Scientist: How does a nanobody cover a surface where greasy side chains lie beside charged ones, when burying the first is favorable and burying the second without a partner is costly? This mostly helical site on a sigma-70-like protein from Pseudonocardia poses that problem.

The target sequence is: MVPGARELAGLLRGIRGGDLDALRRLYDATGALVFGTLFTALQDQDRATEATERCFLWLWRTAPSVDSGHPCALTFLLRAVRRELADPPPEP

The starting nanobody is: EVQLLESGGGLVQPGGSLRLSCAASGFIFFISSMSWVRQAPGKGPEWVSGITGFLKRTYYARSVEGRFTISRDNSKNTLYLQMNSLRAEDTAVYYCAKSYYDASSGRWVIFDHRGQGTLVTVSS

Co-folded model of the target and the binder:
């Protein structure tokens, strides 16, 4: 179940402050959604798994440097998904 | 700083079992893919098994499939390898490693960080 907007904002604040437990909670709550979106586009389970992991690492790295009032962690995750789909790894 | 500490090795007879552990720190364990790699005396390193961070998907070298089971406990930052039906050719120093699965090449990429390893000796 995806958390509501208030909970997502709290998780993002924790992530911005370096709280790994906040990242873990976000990962547990939204990982299946992120994976499903990537799998639908990539049609490859291993690629979608790798891309999912990269999305959460990107969020972790990027969230502290965003100083404007972005509303929630889900918005960041959707940006990460769009970035992965715009520049996917080469196919074999 | 990435730190990996392997334990649980020892001397065991053929057909026996051992469970290896790897305590990890210095990186985000729960989203990182991990592998076990072994190195027999006088040989190069050999990838044994891997597990992804997401969905905990597991992968095995053909030489160990059906006998070894990789698992992880993200709450304890610990990686495990259950080794059953051990054979003399399983004798090696076992290392855990941070890794990822490269879908474009079909291969696991192993990062250079590793601990001292844990010795497994299978001998009658």
């Amino acid at each position: 179940m995806v958390p509501g907007a208030r909970e997502l904002a709290g998780l993002l604040r924790g992530i911005r402050g370096g709280d790994l437990d906040a990242l873990r909670r976000l990962y547990d709550a939204t990982g299946a959604l992120v994976f499903g979106t990537l799998f639908t586009a990539l049609q490859d389970q291993d690629r979608a798994t790798e891309a999912t992991e990269r999305c959460f690492l990107w969020l972790w790295r990027t969230a502290p440097s965003v100083d404007s009032g972005h509303p929630c962690a889900l918005t960041f995750l959707l940006r990460a998904v769009r970035r992965e789909l715009a520049d996917p790894p080469p196919e074999p | 700083e990435v730190q990996l500490l392997e334990s649980g090795g020892g001397l065991v007879q053929p057909g026996g079992s051992l469970r290896l552990s790897c305590a990890a720190s210095g990186f985000i364990f729960f989203i990182s893919s991990m592998s076990w790699v072994r190195q027999a005396p006088g040989k190069g390193p050999e990838w044994v098994s891997g597990i992804t961070g997401f969905l905990k998907r597991t992968y095995y070298a053909r030489s160990v499939e059906g006998r070894f089971t990789i698992s992880r406990d993200n709450s304890k930052n610990t990686l495990y390898l259950q080794m059953n039906s051990l054979r003399a050719e399983d004798t090696a120093v076992y290392y855990c490693a941070k890794s990822y699965y490269d879908a474009s090449s079909g291969r696991w990429v192993i990062f250079d960080h590793r601990g001292q390893g844990t010795l497994v000796t299978v001998s009658s």

Colleague: Every structure and outcome we discuss is computed, and nothing is measured. Residues are numbered sequentially along each chain, without an antibody scheme. Each mutant alters the best nanobody so far, the incumbent.

Scientist: Take Phe54→His in CDR2. The phenylalanine rests against target Tyr27, Gly31, Phe35 and Thr52, with backbone hydrogen bonds to Tyr27 and Glu53. What happens?

Colleague: Predicted binding is stronger, making this the incumbent. His54 hydrogen-bonds to target Tyr27, fits among Tyr27, Phe35, Thr49, Thr52 and Glu53, and keeps the backbone bond to Glu53, though binder Gly53 loses its bond to Tyr27. A smaller, polar ring probably suits this partly polar pocket.

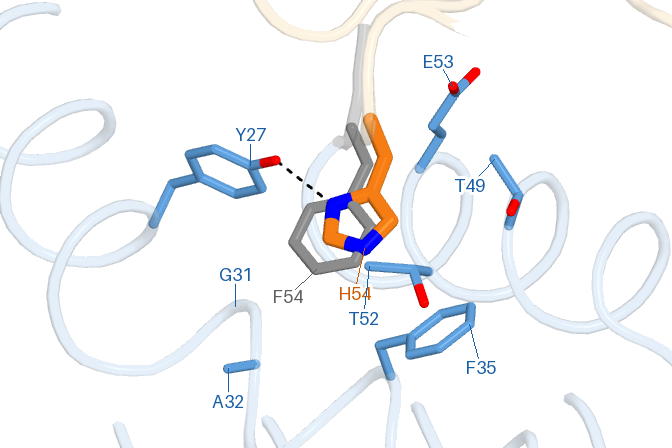
Phe54→His near target Tyr27, Phe35 and Glu53, with the old side chain gray, the new one orange and target residues blue. Each close-up shows one of several predicted models, with close polar atoms joined by dashes; the discussion ignores those that don't recur across predictions.

Scientist: What about Gly53→Thr/Leu55→Met? The glycine's backbone bonds to target Glu53, and the leucine touches target Phe35.

Colleague: The modelled interface deteriorates sharply. No reliable pose emerges, so the new contacts are unknown. Branched threonine may distort the loop, but the two mutations cannot be separated.

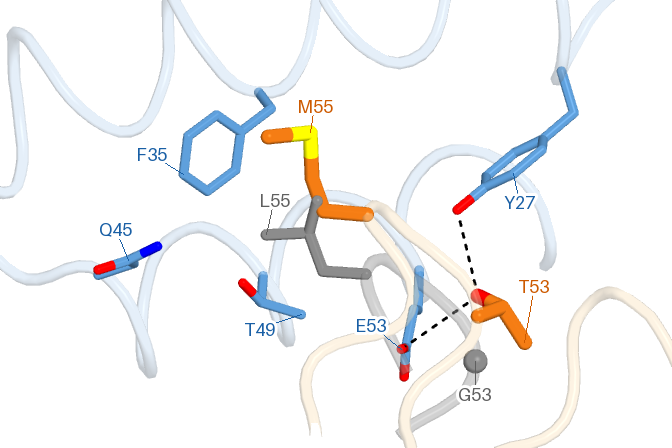
Gly53→Thr/Leu55→Met with target Tyr27, Phe35 and Glu53.

Scientist: In CDR3, Tyr100 only grazes target Glu50. Does Tyr100→Arg matter?

Colleague: Predicted binding is about the same, and the incumbent stays. Arginine finds no steady partner, while binder Asp102 now lies near the like-charged target Glu50. Simply adding a positive charge nearby seems insufficient.

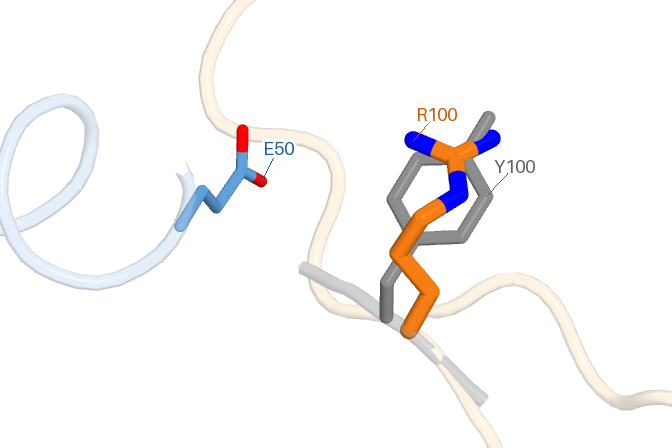
Tyr100→Arg with target Glu50.

Scientist: And Thr52→Asn/His54→Leu? Binder Thr52 contacts target Thr49, while His54 fills its pocket and bonds to target Tyr27.

Colleague: This is expected to be a weaker binder, and its placement is uncertain. Leucine cannot supply histidine's side-chain hydrogen bond, which may contribute, although the asparagine could also be responsible.

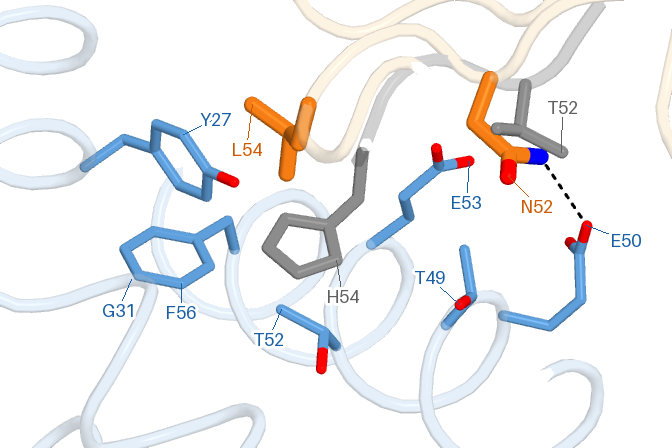
Thr52→Asn/His54→Leu with target Tyr27, Thr49 and Glu53.

Scientist: In CDR1, Ile28 lies against target Leu20, Leu23, Leu57 and Trp60, and binder Ser33 hydrogen-bonds to target Glu53. How does Ile28→Pro/Ser33→Ala fare?

Colleague: The modelled interface improves, and both mutations carry forward. Proline touches the same hydrophobic patch, while alanine gives up the bond and hardly reaches Glu53. The contacts don't explain the gain. Proline might stiffen the loop helpfully, but neither mutation can take sole credit.

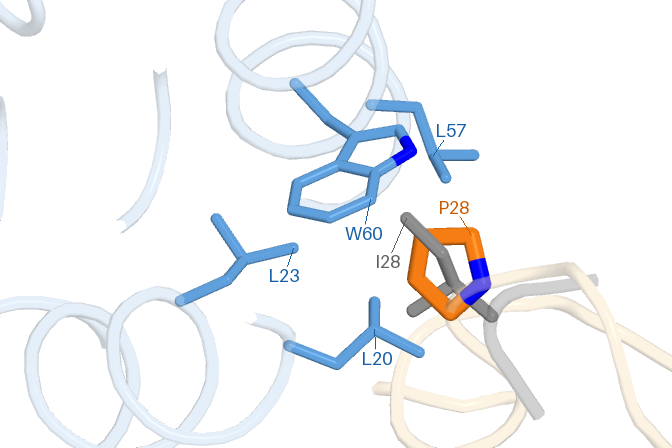
Ile28→Pro with target Leu20, Leu23, Leu57 and Trp60.

Scientist: What does Gly53→Asp do alone, given that glycine's backbone bond to target Glu53?

Colleague: Predicted binding is far weaker, with no dependable pose. An acid near Glu53 could be repelled. More generally, this turn may need glycine's small size or its unusual freedom of backbone angles.

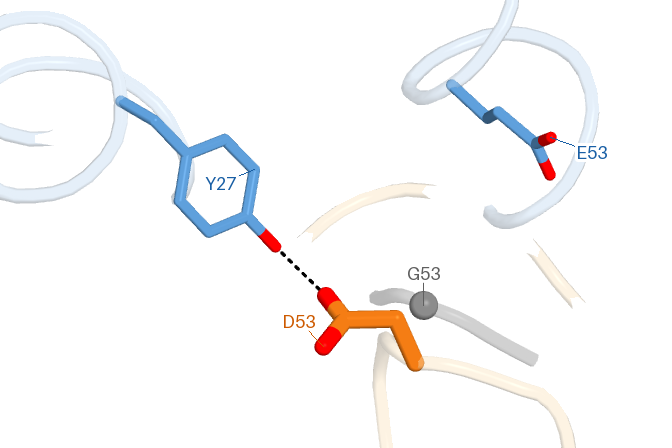
Gly53→Asp with target Tyr27 and Glu53.

Scientist: Binder Phe30 sits against target Leu23, Arg24 and Tyr27. What follows from Phe30→Trp?

Colleague: A much weaker binder is expected. Tryptophan touches target Leu20, Leu23 and Arg24 but leaves Tyr27. Binder Asn74 loses its backbone bond to target Arg24, although binder Ala103 gains one to target Glu50. The larger ring probably fits this stretch of helix poorly.

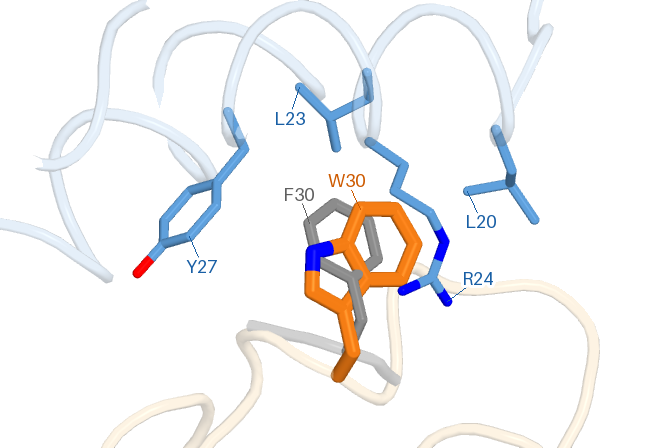
Phe30→Trp with target Leu20, Leu23, Arg24 and Tyr27.

Scientist: How about Tyr101→Asn, where the tyrosine leans on target Asp46?

Colleague: The modelled interface deteriorates. Asparagine contacts target Glu50 instead, and binder Tyr100 picks up target Pro92. These apparently fail to replace a broad ring against Asp46.

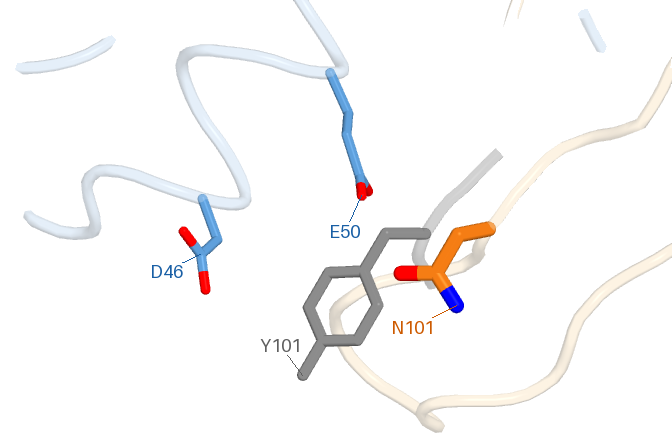
Tyr101→Asn with target Asp46 and Glu50.

Scientist: Pro28→Ile/His54→Phe restores two starting residues. Proline covers the patch around target Trp60, and histidine bonds to target Tyr27. What is the result?

Colleague: Predicted binding is much weaker, and no trustworthy pose remains. That agrees with the earlier preference for His54, though the share owed to position 28 is unclear. This mutant differs from the start only by Ala33, so alanine alone doesn't reproduce the incumbent's gains.

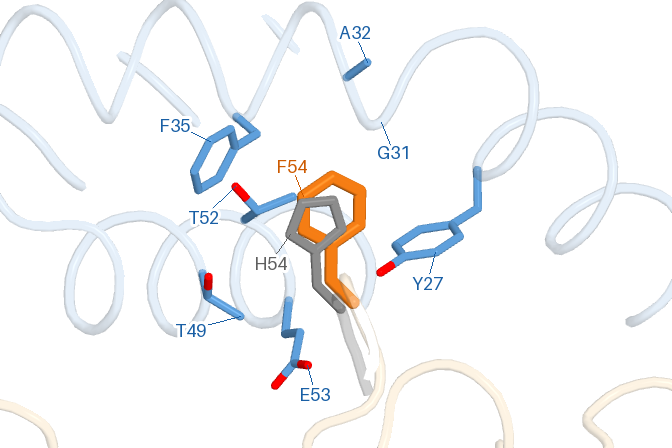
His54→Phe with target Tyr27, Phe35 and Glu53.

Scientist: Consider Tyr100→Arg/Asp102→Tyr. Tyr100 brushes target Glu50 and Glu91, and binder Asp102 sits close to that same Glu50.

Colleague: This is expected to be a stronger binder, and it becomes the incumbent. Tyr102 lies against target Glu91 and Pro92, while Arg100 only skims target Arg54 and Leu57. Binder Ala103 gains a backbone bond to Glu50, and binder Ser105 a hydrogen bond to Glu91. Since Arg100 alone is neutral in an earlier background, Tyr102 is the likelier cause, removing a repulsion while adding contact.

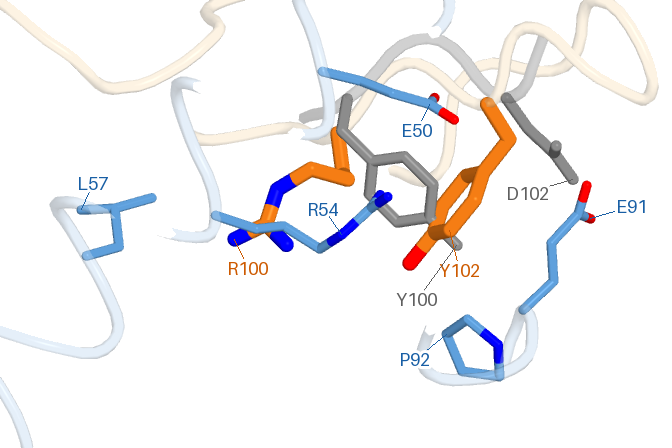
Tyr100→Arg/Asp102→Tyr with target Glu50, Arg54, Glu91 and Pro92.

Scientist: What of Ile31→Met/Ala103→Arg? Isoleucine touches target Tyr27, Glu53 and Leu57. Alanine touches target Asp46 and Arg47, besides bonding to Glu50.

Colleague: Predicted binding is weaker. Methionine adds target Phe56 and arginine forms a salt bridge with Glu50, but binder Phe30, Thr52 and Gly53 lose their respective contacts with target Leu23, Thr49 and Glu53. One or both longer side chains may nudge the neighboring loops out of place.

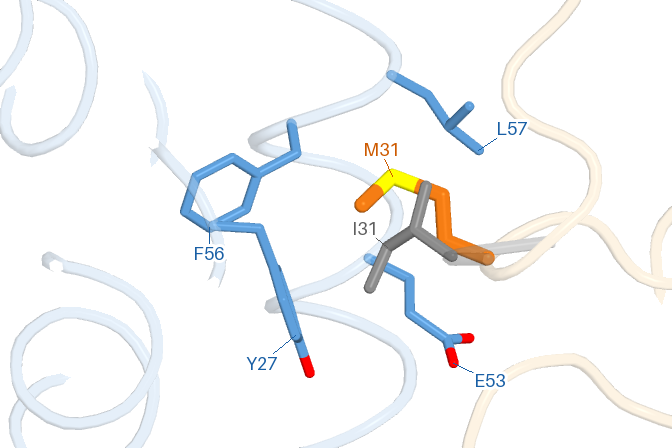
Ile31→Met with target Tyr27, Glu53, Phe56 and Leu57.

Scientist: Tyr101→Phe removes the hydroxyl from the ring against target Asp46. What changes?

Colleague: Predicted binding is essentially unchanged, so Tyr101 stays. Phenylalanine keeps the Asp46 contact. Together with the asparagine mutant, this suggests that the ring matters and the hydroxyl is dispensable.

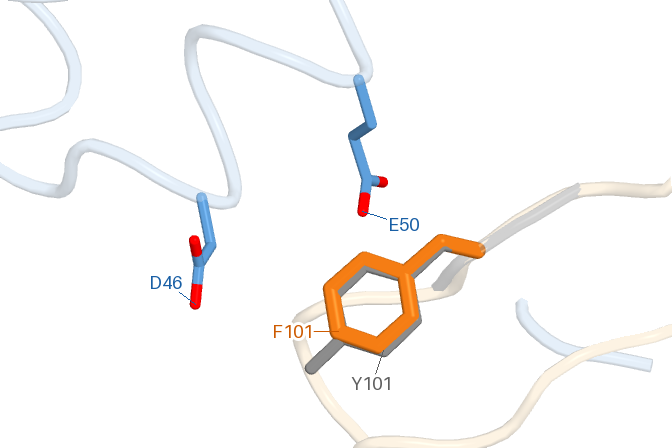
Tyr101→Phe with target Asp46 and Glu50.

Scientist: And Pro28→Asn, where proline meets target Leu20, Leu23, Leu57 and Trp60?

Colleague: That mutant is expected to be a weaker binder. Asparagine retains only Leu23 and Trp60, and binder Tyr101 comes away from target Asp46. A polar amide is probably a poor match for this greasy patch, which offers little to replace the water it sheds.

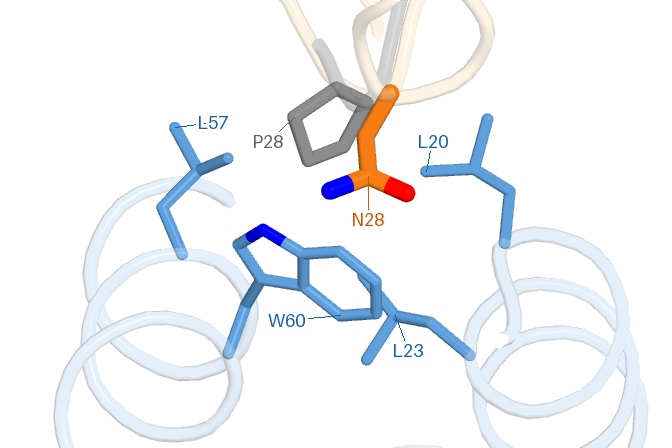
Pro28→Asn with target Leu20, Leu23, Leu57 and Trp60.

Scientist: Binder Ser104 hydrogen-bonds to target Glu91. How does Ser104→Asn compare?

Colleague: The modelled interface is about as good, and the incumbent stands. Asparagine loses the bond and only brushes target Arg47 and Glu91. That bond may be worth little because neighboring binder residues also hold Glu91.

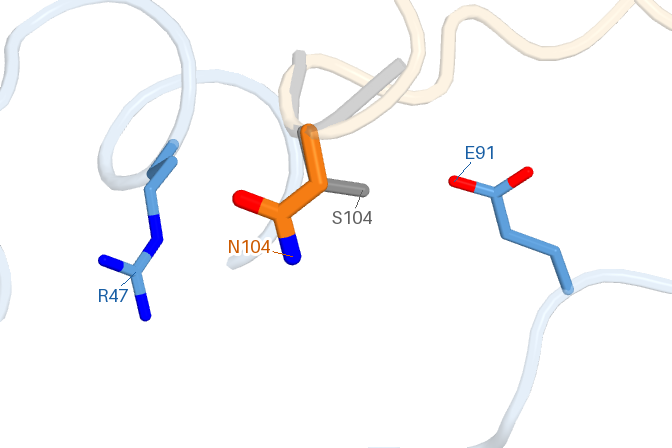
Ser104→Asn with target Arg47 and Glu91.

Scientist: What happens with His54→Ser? The histidine nestles among target Tyr27, Phe35, Thr49, Thr52 and Glu53.

Colleague: Predicted binding weakens. Serine hydrogen-bonds to Glu53 but gives up the ring's packing and its Tyr27 bond. Binder Leu55 moves from target Phe35 to Asp46 and Thr49, and binder Thr52 and Gly53 lose contacts. The pocket seems to need bulk as well as polarity.

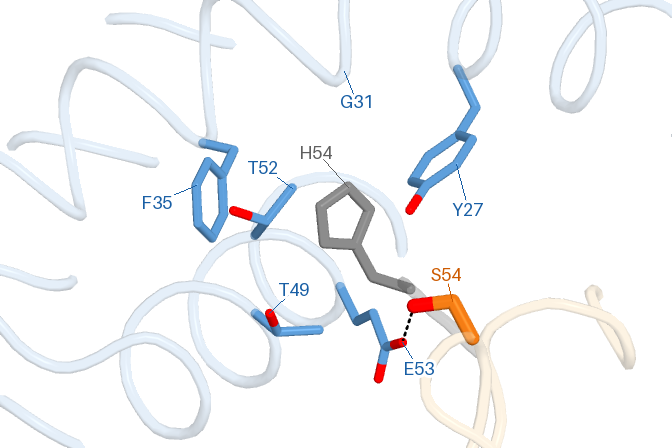
His54→Ser with target Tyr27, Phe35 and Glu53.

Scientist: Take His54→Phe/Ser105→Arg. The old side chains hydrogen-bond to target Tyr27 and Glu91, respectively.

Colleague: The modelled interface deteriorates greatly. Phenylalanine fills the pocket without the Tyr27 bond, while arginine makes a salt bridge to Glu91 and bonds to the backbone of target Pro92. Binder Pro28 loses target Leu57, and binder Tyr101 loses target Asp46. Removing histidine plausibly hurts, as the first mutant suggests, but arginine may share the blame.

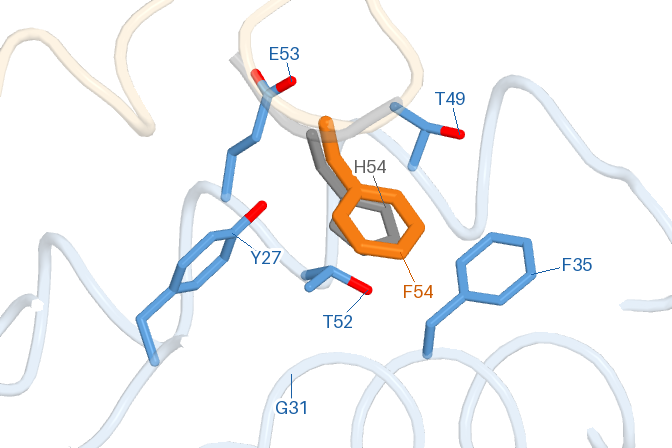
His54→Phe with target Tyr27, Phe35 and Thr49.

Scientist: Binder Thr52 touches target Thr49. What does Thr52→Tyr give?

Colleague: Weaker predicted binding. Tyrosine spreads across target Asp46, Thr49, Glu50 and Glu53, but binder Ala103 loses target Arg47, and binder Arg100 approaches the positive target Arg54. Making room for the ring may cost more than its contacts return.

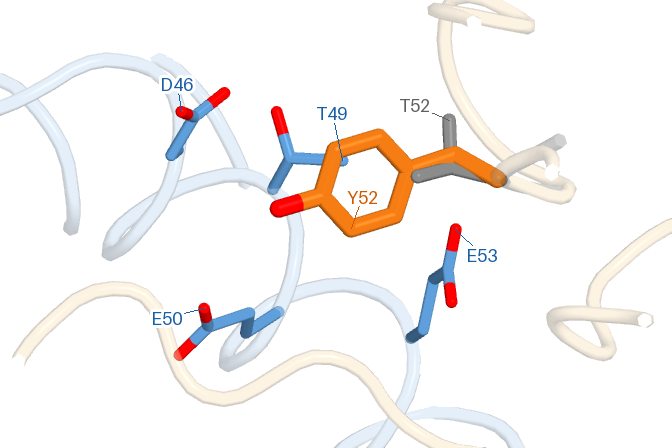
Thr52→Tyr with target Asp46, Thr49, Glu50 and Glu53.

Scientist: How about Phe30→Ala/Ser104→His? Phenylalanine covers target Leu23, Arg24 and Tyr27, and serine bonds to target Glu91.

Colleague: This is expected to be a far weaker binder. Alanine scarcely reaches Arg24 and Tyr27, while histidine touches and bonds to target Arg47 and Glu91. Binder Ile31 trades target Glu53 for Phe56. Losing the Phe30 ring is a plausible cause, though the pair leaves that unproven.

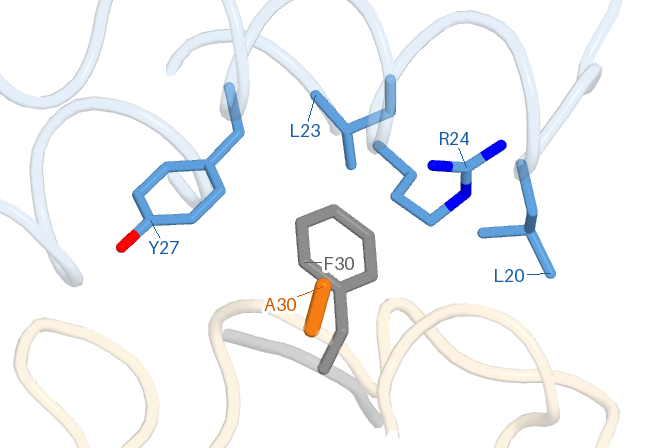
Phe30→Ala with target Leu23, Arg24 and Tyr27.

Scientist: And Gly53→Arg/Arg57→Ser? Glycine has its backbone bond to target Glu53, and Arg57 has a salt bridge with target Asp46.

Colleague: Predicted binding is much weaker, and the nanobody shifts on the target. Arg53 bonds to target Tyr27 and touches Thr49, binder His54 stops packing against both, and Ser57 has no stable partner. CDR3 gains contacts, including a salt bridge from Arg100 to target Glu53. Crowding at position 53 and the lost Asp46 bridge may both contribute.

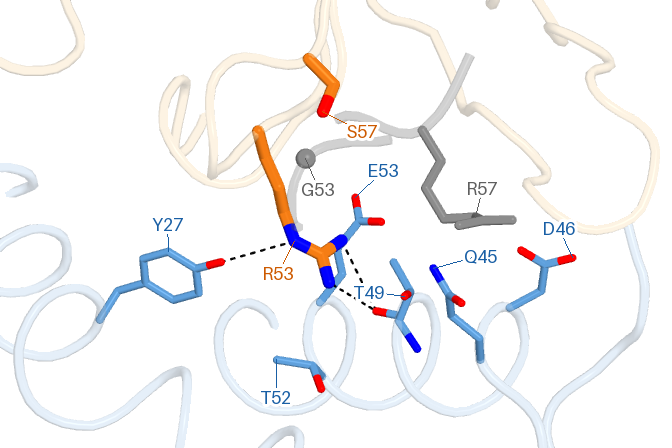
Gly53→Arg/Arg57→Ser with target Tyr27, Asp46, Thr49 and Glu53.

Scientist: Which design comes out best overall?

Colleague: The one carrying Ile28→Pro/Ser33→Ala/Phe54→His/Tyr100→Arg/Asp102→Tyr. Its predicted binding is far stronger than the starting nanobody's, with moderate confidence in the modelled interface.

Its sequence is: EVQLLESGGGLVQPGGSLRLSCAASGFPFFISAMSWVRQAPGKGPEWVSGITGHLKRTYYARSVEGRFTISRDNSKNTLYLQMNSLRAEDTAVYYCAKSRYYASSGRWVIFDHRGQGTLVTVSS

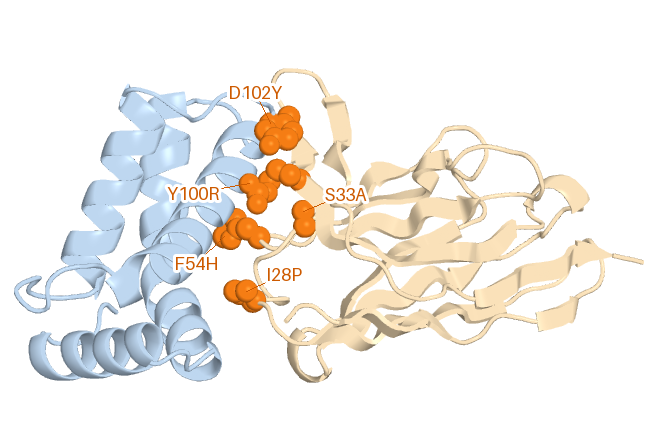
The final complex, with the target pale blue, the binder pale orange and side chains that differ from the start as orange spheres.

Scientist: So what does this target want from a binder?

Colleague: In CDR1, the predictions favor nonpolar side chains of fitting size: Pro28 on the target's leucines and Trp60, with binder Phe30 and Ile31 around target Tyr27. In CDR2 they favor a compact Thr52, glycine at 53, and histidine at 54, whose ring both fills the pocket and bonds to target Tyr27. Binder Leu55 covers target Phe35, while binder Arg57 and Tyr59 give target Asp46 polar partners.

In CDR3 they favor an aromatic ring at 101 and probably tyrosine over an acid at 102. Binder Ala103 bonds through its backbone to target Glu50, and binder Ser104, Ser105 and Arg107 surround target Glu91.

They argue against replacing binder Gly53, putting an amide at 28 or 101, resizing Phe30, or adding bulk at 52. They also disfavor gaining a salt bridge at the price of existing contacts elsewhere in the interface.